Interviewer: How does a small helical binder cover an exposed hydrophobic patch while accommodating the charged side chains around its rim? That is the problem at this site on polyhydroxyalkanoic acid synthase from Pseudomonadota.

The target sequence is: MADIDIRRPHSRSLKDARAAIERVAEHIAAKFDVEYGWNGDTMEFSRSGVDGHIAVTAKEVHVTATLGFLLMAIRGPIEREIHQYLDREFG

The starting minibinder, 68 residues long, is: SPEAAEELRREARETRPIRDRILHYIDDPDQGFDPDDPDSMNSPEARAYRERLERSVSDEYERRLRAA

In silico complex, binder last:
């Protein structure tokens, strides 16, 4: 069961959606010192305390993440930040 | 139990770096985040919000340790 589970519909092509997620990942990596990489059409993020996935299709972006117990205390703010990134790219 | 408490302490120690970076960059939604103004993240209001979040994290950690 994922601690964060967000689905965001989009109207971009798969190619454009993947490019948008790459831009998000570059920003996340720069700010949060997180490693990332693609596995098929899923972007995977890893750092001690967070395992995250962004699955991209032609119709939606699906964000899931597992958070360590202390990050669960601020899950709401973390989810809000994720929505802001998605709004910037797909909004 | 002492084993449960030690697991909590180890996880808290191991996840401290990403937690500190998240708390540093999270802004107060009521104050409006402006990605074009780097000073918006350093206002007194933004710092107070981050302090509230850090306190929430610290309270959860203490609660878990007491229960272990």
């Amino acid at each position: 069961m994922a601690d964060i589970d967000i689905r965001r519909p989009h109207s971009r092509s798969l190619k454009d959606a993947r490019a948008a997620i790459e831009r998000v990942a570059e920003h996340i990596a720069a700010k949060f010192d997180v490693e990332y990489g693609w596995n098929g059409d899923t972007m995977e993020f890893s750092r001690s305390g967070v395992d995250g996935h962004i699955a991209v299709t032609a119709k939606e972006v699906h964000v899931t993440a597992t958070l360590g117990f202390l990050l669960m205390a601020i899950r709401g703010p973390i989810e809000r930040e994720i929505h802001q990134y998605l709004d910037r790219e797909f909004g | 139990s002492p084993e449960a408490a030690e697991e909590l302490r180890r996880e808290a120690r191991e996840t401290r770096p990403i937690r500190d970076r998240i708390l540093h960059y999270i802004d107060d939604p009521d104050q409006g985040f402006d990605p074009d103004d780097p000073d918006s993240m350093n206002s007194p209001e933004a710092r107070a919000y981050r302090e509230r979040l850090e306190r929430s994290v610290s309270d959860e950690y203490e609660r878990r340790l007491r229960a272990a």

Designer: The structures, and whether each edit helps or hurts binding, are computed predictions that no measurement has confirmed. The binder meets the site with its first and third helices and a loop.

Interviewer: The opening round is Leu8Met/Glu11Phe. Both original residues rest on target Phe69, and Glu11 hydrogen-bonds to its backbone. What happens?

Designer: The pair is predicted to weaken binding greatly. No reliable pose emerges, so neither edit can be singled out.

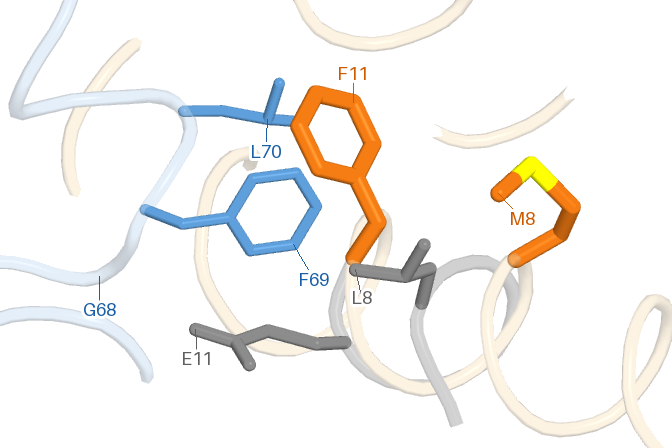
Leu8Met/Glu11Phe overlaid on the earlier pose, with old side chains gray, new ones orange, and target Gly68, Phe69 and Leu70 blue. These views use one predicted model apiece and draw its polar contacts as dashes; a bond that most other predictions lack is treated as absent in the text.

Interviewer: What about Ile18Leu/Leu23Tyr/Tyr61Glu? Ile18 touches target Arg47 and Val50, Leu23 touches target Ile74, and Tyr61 covers target Phe69 and Leu70.

Designer: It ranks far worse, and its placement is uncertain. Putting a charge against Phe69 and Leu70 may be costly, as may the bulkier tyrosine at position 23.

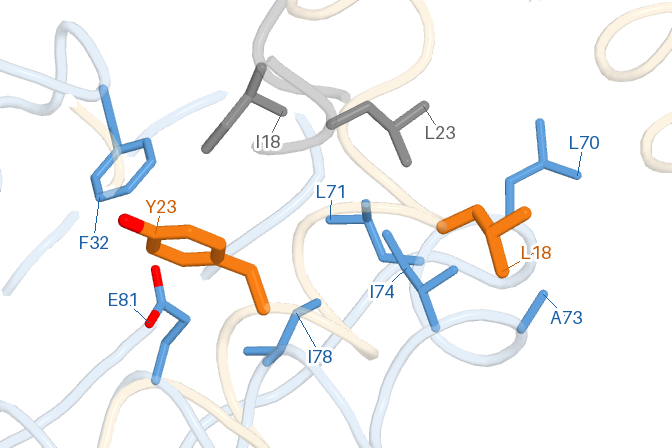
Ile18Leu/Leu23Tyr overlaid on the earlier pose, near target Phe32, Leu71 and Ile74.

Interviewer: Suppose the edit is Ile18Leu/Ile22Leu, where Ile22 lies against target Phe32, Leu71 and Ile78?

Designer: Predicted binding is about the same, so the starting design remains the current lead. Leu18 adds target Phe32 and Leu71, and Leu22 adds target Ile74, but the extra contacts bring no evident benefit.

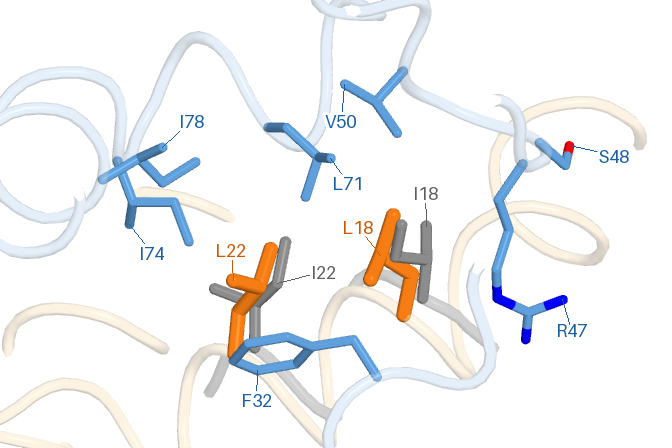
Ile18Leu/Ile22Leu beside target Phe32, Val50, Leu71 and Ile74.

Interviewer: And Ile18Leu/Arg19Ile/Asp27Gly? Arg19 lies over target Leu70 and Leu71, while Asp27, in the loop, grazes target Arg80.

Designer: This is predicted to strengthen binding and becomes the current lead. Leu18 adds target Phe32, Ile19 keeps target Leu70, and Gly27 sits near target Glu81. Isoleucine may suit that hydrophobic surface better than arginine, and glycine may relax the loop, though neither is tried alone.

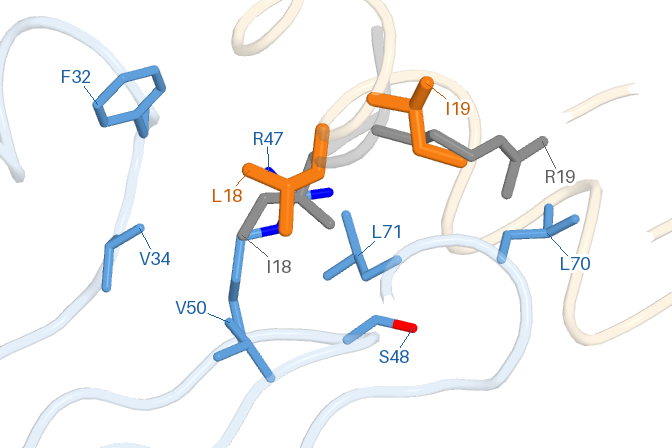
Ile18Leu/Arg19Ile with target Phe32, Arg47, Val50 and Leu70.

Interviewer: In the third helix, Val57 contacts target Leu70. What does Val57Leu do?

Designer: The ranking hardly moves, and valine stays. Leucine also reaches target Ile74, but binder Tyr61 loses target Leu70, perhaps an even trade.

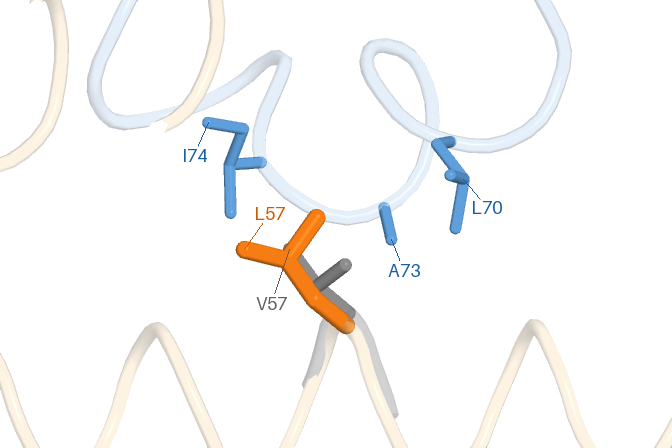
Val57Leu beside target Leu70, Ala73 and Ile74.

Interviewer: Next is Glu14Ala/Arg21His/Arg64Ile. Glu14 skims target Arg47 and Ser48, and Arg64 rests on target Phe69. Arg21 lies on target Phe32 and hydrogen-bonds to the backbone of target Lys31.

Designer: Together they are predicted to impair binding severely. There is no dependable pose, but histidine may be too short to reproduce the arginine's interactions.

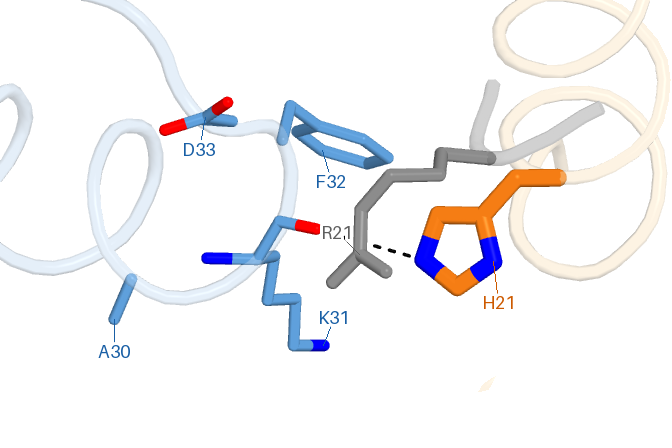
Arg21His with target Ala30, Lys31, Phe32 and Asp33.

Interviewer: How does Tyr25Asn/Ser56Arg fare? Tyr25 sits against target Lys31 and Phe32, and Ser56 only brushes target Ala73.

Designer: It ranks better, and both edits carry forward. Asn25 keeps the same neighbors, while Arg56 lightly touches target Ala73, Ile74 and Pro77. Binder Ile22 and Ile26 gain target Ile78, so the smaller residue at 25 may let them settle closer, although binder Glu11 loses its hydrogen bond.

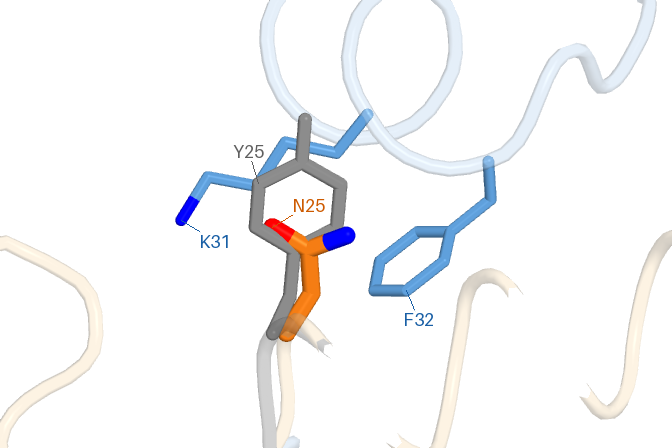
Tyr25Asn against target Lys31 and Phe32.

Interviewer: Leu8Gly/Arg56Met replaces that new arginine and the leucine on target Phe69. With what result?

Designer: It is predicted to weaken binding. Met56 settles on target Ile74, but Gly8 scarcely reaches Phe69. Glycine removes a hydrophobic side chain and tends to destabilize helices, making it the likelier cause.

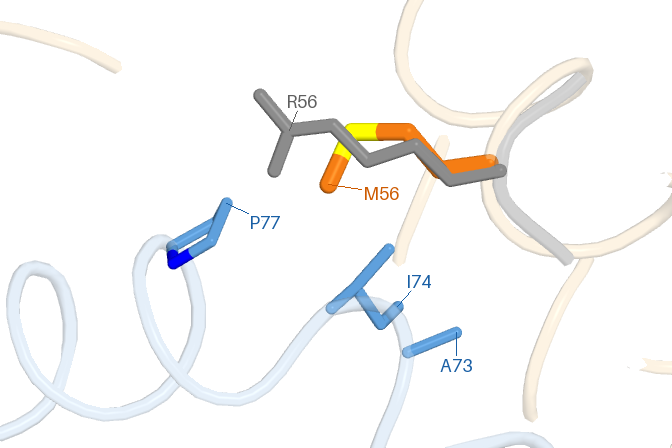
Arg56Met near target Ala73, Ile74 and Pro77.

Interviewer: Back in the loop, Asp28 has only a glancing contact with target Arg80. What about Asp28Pro?

Designer: This single edit is predicted to improve binding and joins the current lead. Pro28 has no stable target contact, and the binder even loses a hydrogen bond to target Glu81 and a salt bridge to target Arg88. The contacts don't explain the gain; proline may stiffen the loop in a useful shape.

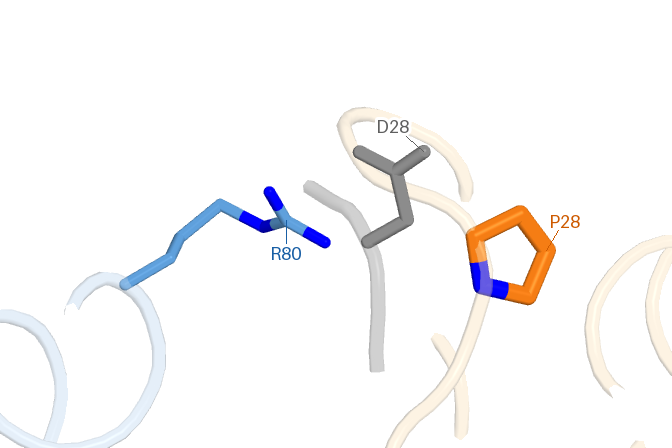
Asp28Pro with target Arg80.

Interviewer: Glu11Val/Glu60Val removes two charges, which lie against target Phe69 and Ala73 respectively. Does that matter?

Designer: It ranks about level, so the glutamates stay. Each valine keeps the same partner, suggesting that these contacts don't depend on charge.

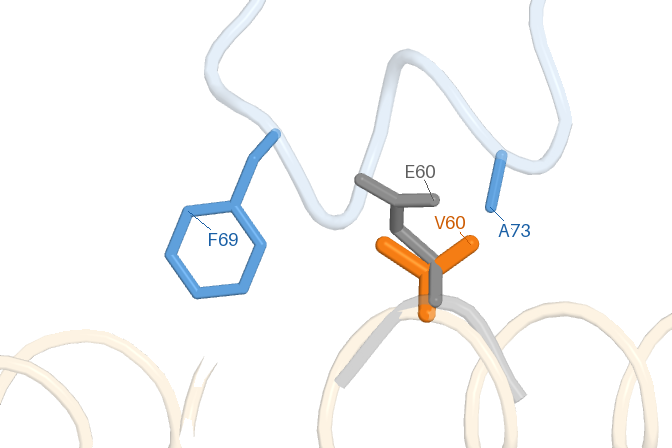
Glu60Val with target Phe69 and Ala73.

Interviewer: Then Glu11Met/Tyr49Gln/Leu53Met? Glu11 still touches target Phe69, Tyr49 hydrogen-bonds to target Arg80, and Leu53 sits on target Ile74 and Pro77.

Designer: That ranks far worse. Both methionines retain the old partners, but Gln49 makes no lasting contact. Glutamine probably cannot span the distance to Arg80, although the methionines may contribute to the loss.

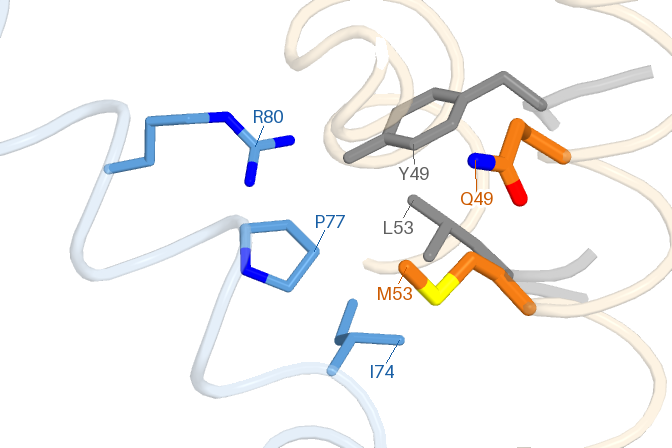
Tyr49Gln/Leu53Met beside target Ile74, Pro77 and Arg80.

Interviewer: What follows from Arg21Gln/Ile22Tyr? Arg21 now touches target Phe32 and Asp33 and keeps its backbone hydrogen bond, while Ile22 contacts target Phe32 and Ile78.

Designer: The combination is predicted to weaken binding sharply. Gln21 hydrogen-bonds to the backbone of target Ala30, and Tyr22 to target Lys31 and Glu81. However, binder Ile26 loses target Pro77 and Glu81, and binder Asn25 loses target Phe32. The large ring may displace its neighbors at a cost the new bonds cannot repay.

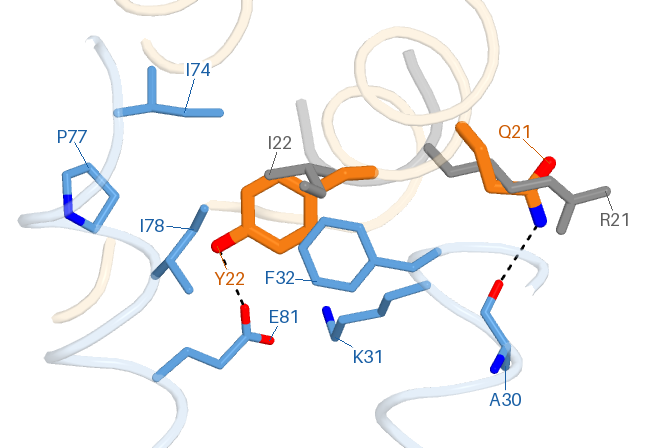
Arg21Gln/Ile22Tyr among target Ala30, Lys31, Phe32, Ile78 and Glu81.

Interviewer: Consider Glu11Ile/Ile22Leu/Leu53Ile. On the target, the first position touches Phe69, the second Phe32 and Ile78, and the third Ile74 and Pro77.

Designer: It ranks worse than the current lead. All three keep their partners, though binder Ile26 again loses target Pro77. Leucine at 22 appears in an earlier neutral round, as does a branched residue at 11, so I tentatively suspect the altered branching at 53.

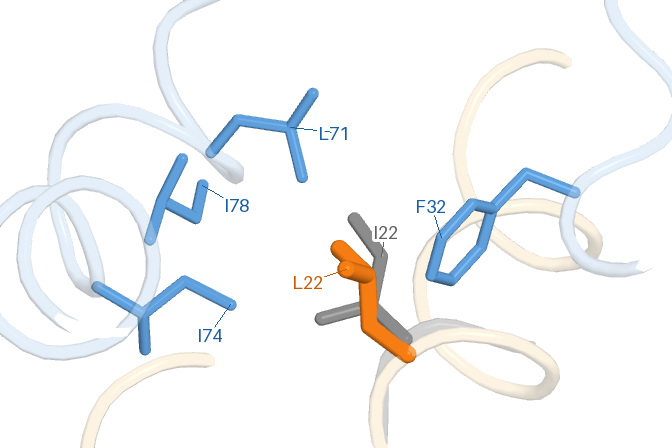
Ile22Leu with target Phe32, Leu71, Ile74 and Ile78.

Interviewer: Arg21Asp/Arg56Glu reverses two charges. Arg21 bonds to the backbone of target Lys31, and Arg56 now rests on target Ile74. What is the prediction?

Designer: The reversals are predicted to impair binding. Asp21 keeps target Phe32 and forms a salt bridge with target Arg47, but loses the backbone bond, while Glu56 merely grazes target Ala73. The bridge apparently cannot replace what the longer arginines supply.

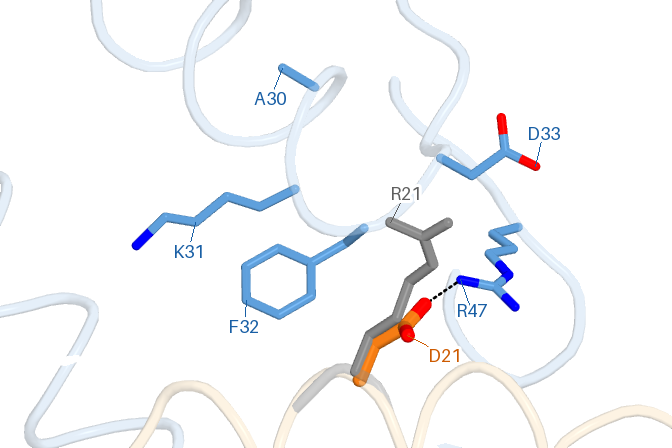
Arg21Asp with target Lys31, Phe32, Asp33 and Arg47.

Interviewer: How about Glu14Tyr/Arg21Trp/Leu53Val? Glu14 skirts target Arg47 and Ser48, Arg21 meets target Lys31 through Asp33, and Leu53 covers target Ile74 and Pro77.

Designer: This variant ranks far worse and has no trustworthy pose. Tryptophan may fit poorly where arginine lies, and valine may be too short, but the effects cannot be separated.

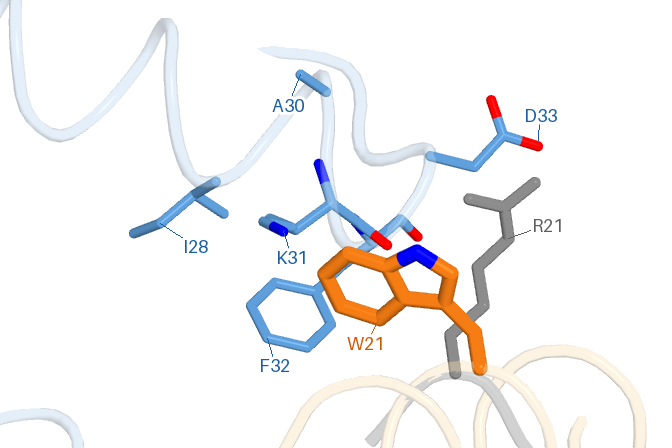
Arg21Trp overlaid on the earlier pose, near target Lys31, Phe32 and Asp33.

Interviewer: And Glu14Asn/Leu23Lys/Ile26Val? Glu14 has those same faint contacts, Leu23 just reaches target Ile74, and Ile26 lies on target Pro77 and Glu81.

Designer: These edits are predicted to weaken binding greatly, with no convincing placement. Lysine would bring a charge near the hydrophobic patch, and valine would shorten the loop's reach; either could matter.

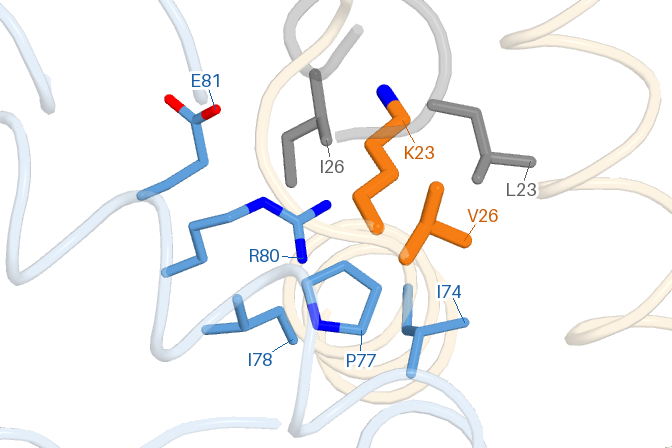
Leu23Lys/Ile26Val overlaid on the earlier pose, near target Ile74, Pro77 and Glu81.

Interviewer: Which design ranks best overall?

Designer: The one carrying Ile18Leu/Arg19Ile/Tyr25Asn/Asp27Gly/Asp28Pro/Ser56Arg. It ranks far better than the start, and its interface is modelled with confidence.

Its sequence is: SPEAAEELRREARETRPLIDRILHNIGPPDQGFDPDDPDSMNSPEARAYRERLERRVSDEYERRLRAA

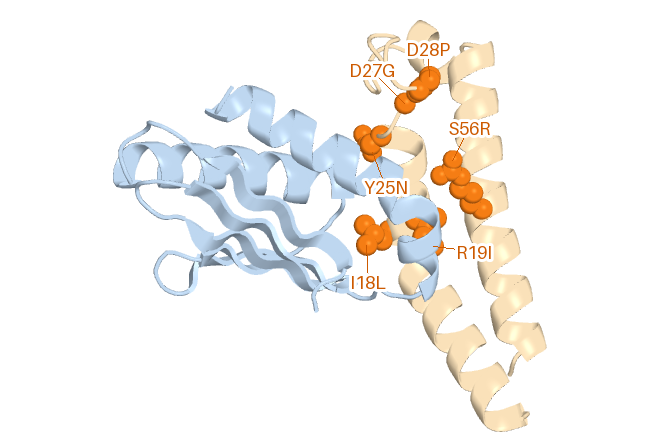
The whole final complex, with the target pale blue, the binder pale orange, and side chains that differ from the start as orange spheres.

Interviewer: So what does this target want from a binder?

Designer: The predictions favor aliphatic side chains across the center: binder Leu18 and Ile22 on target Phe32, Ile19 and Val57 on target Leu70, and Ile26 and Leu53 on target Pro77. Binder Leu8, Tyr61 and Arg64 surround target Phe69.

At the rim, they favor long side chains that can hydrogen-bond, with Arg21 reaching the backbone of target Lys31 and Tyr49 reaching target Arg80. Every variant replacing either ranks lower, though always alongside other edits. They also favor proline at binder position 28 and, less separably, Asn25, Gly27 and Arg56, while positions 11, 57 and 60 tolerate some change.

They argue against glycine at binder position 8, aromatic bulk at 21 to 23, and charge at 23 or 61, with the caution that these all come from combined edits. Extra contacts alone do not reliably improve predicted binding.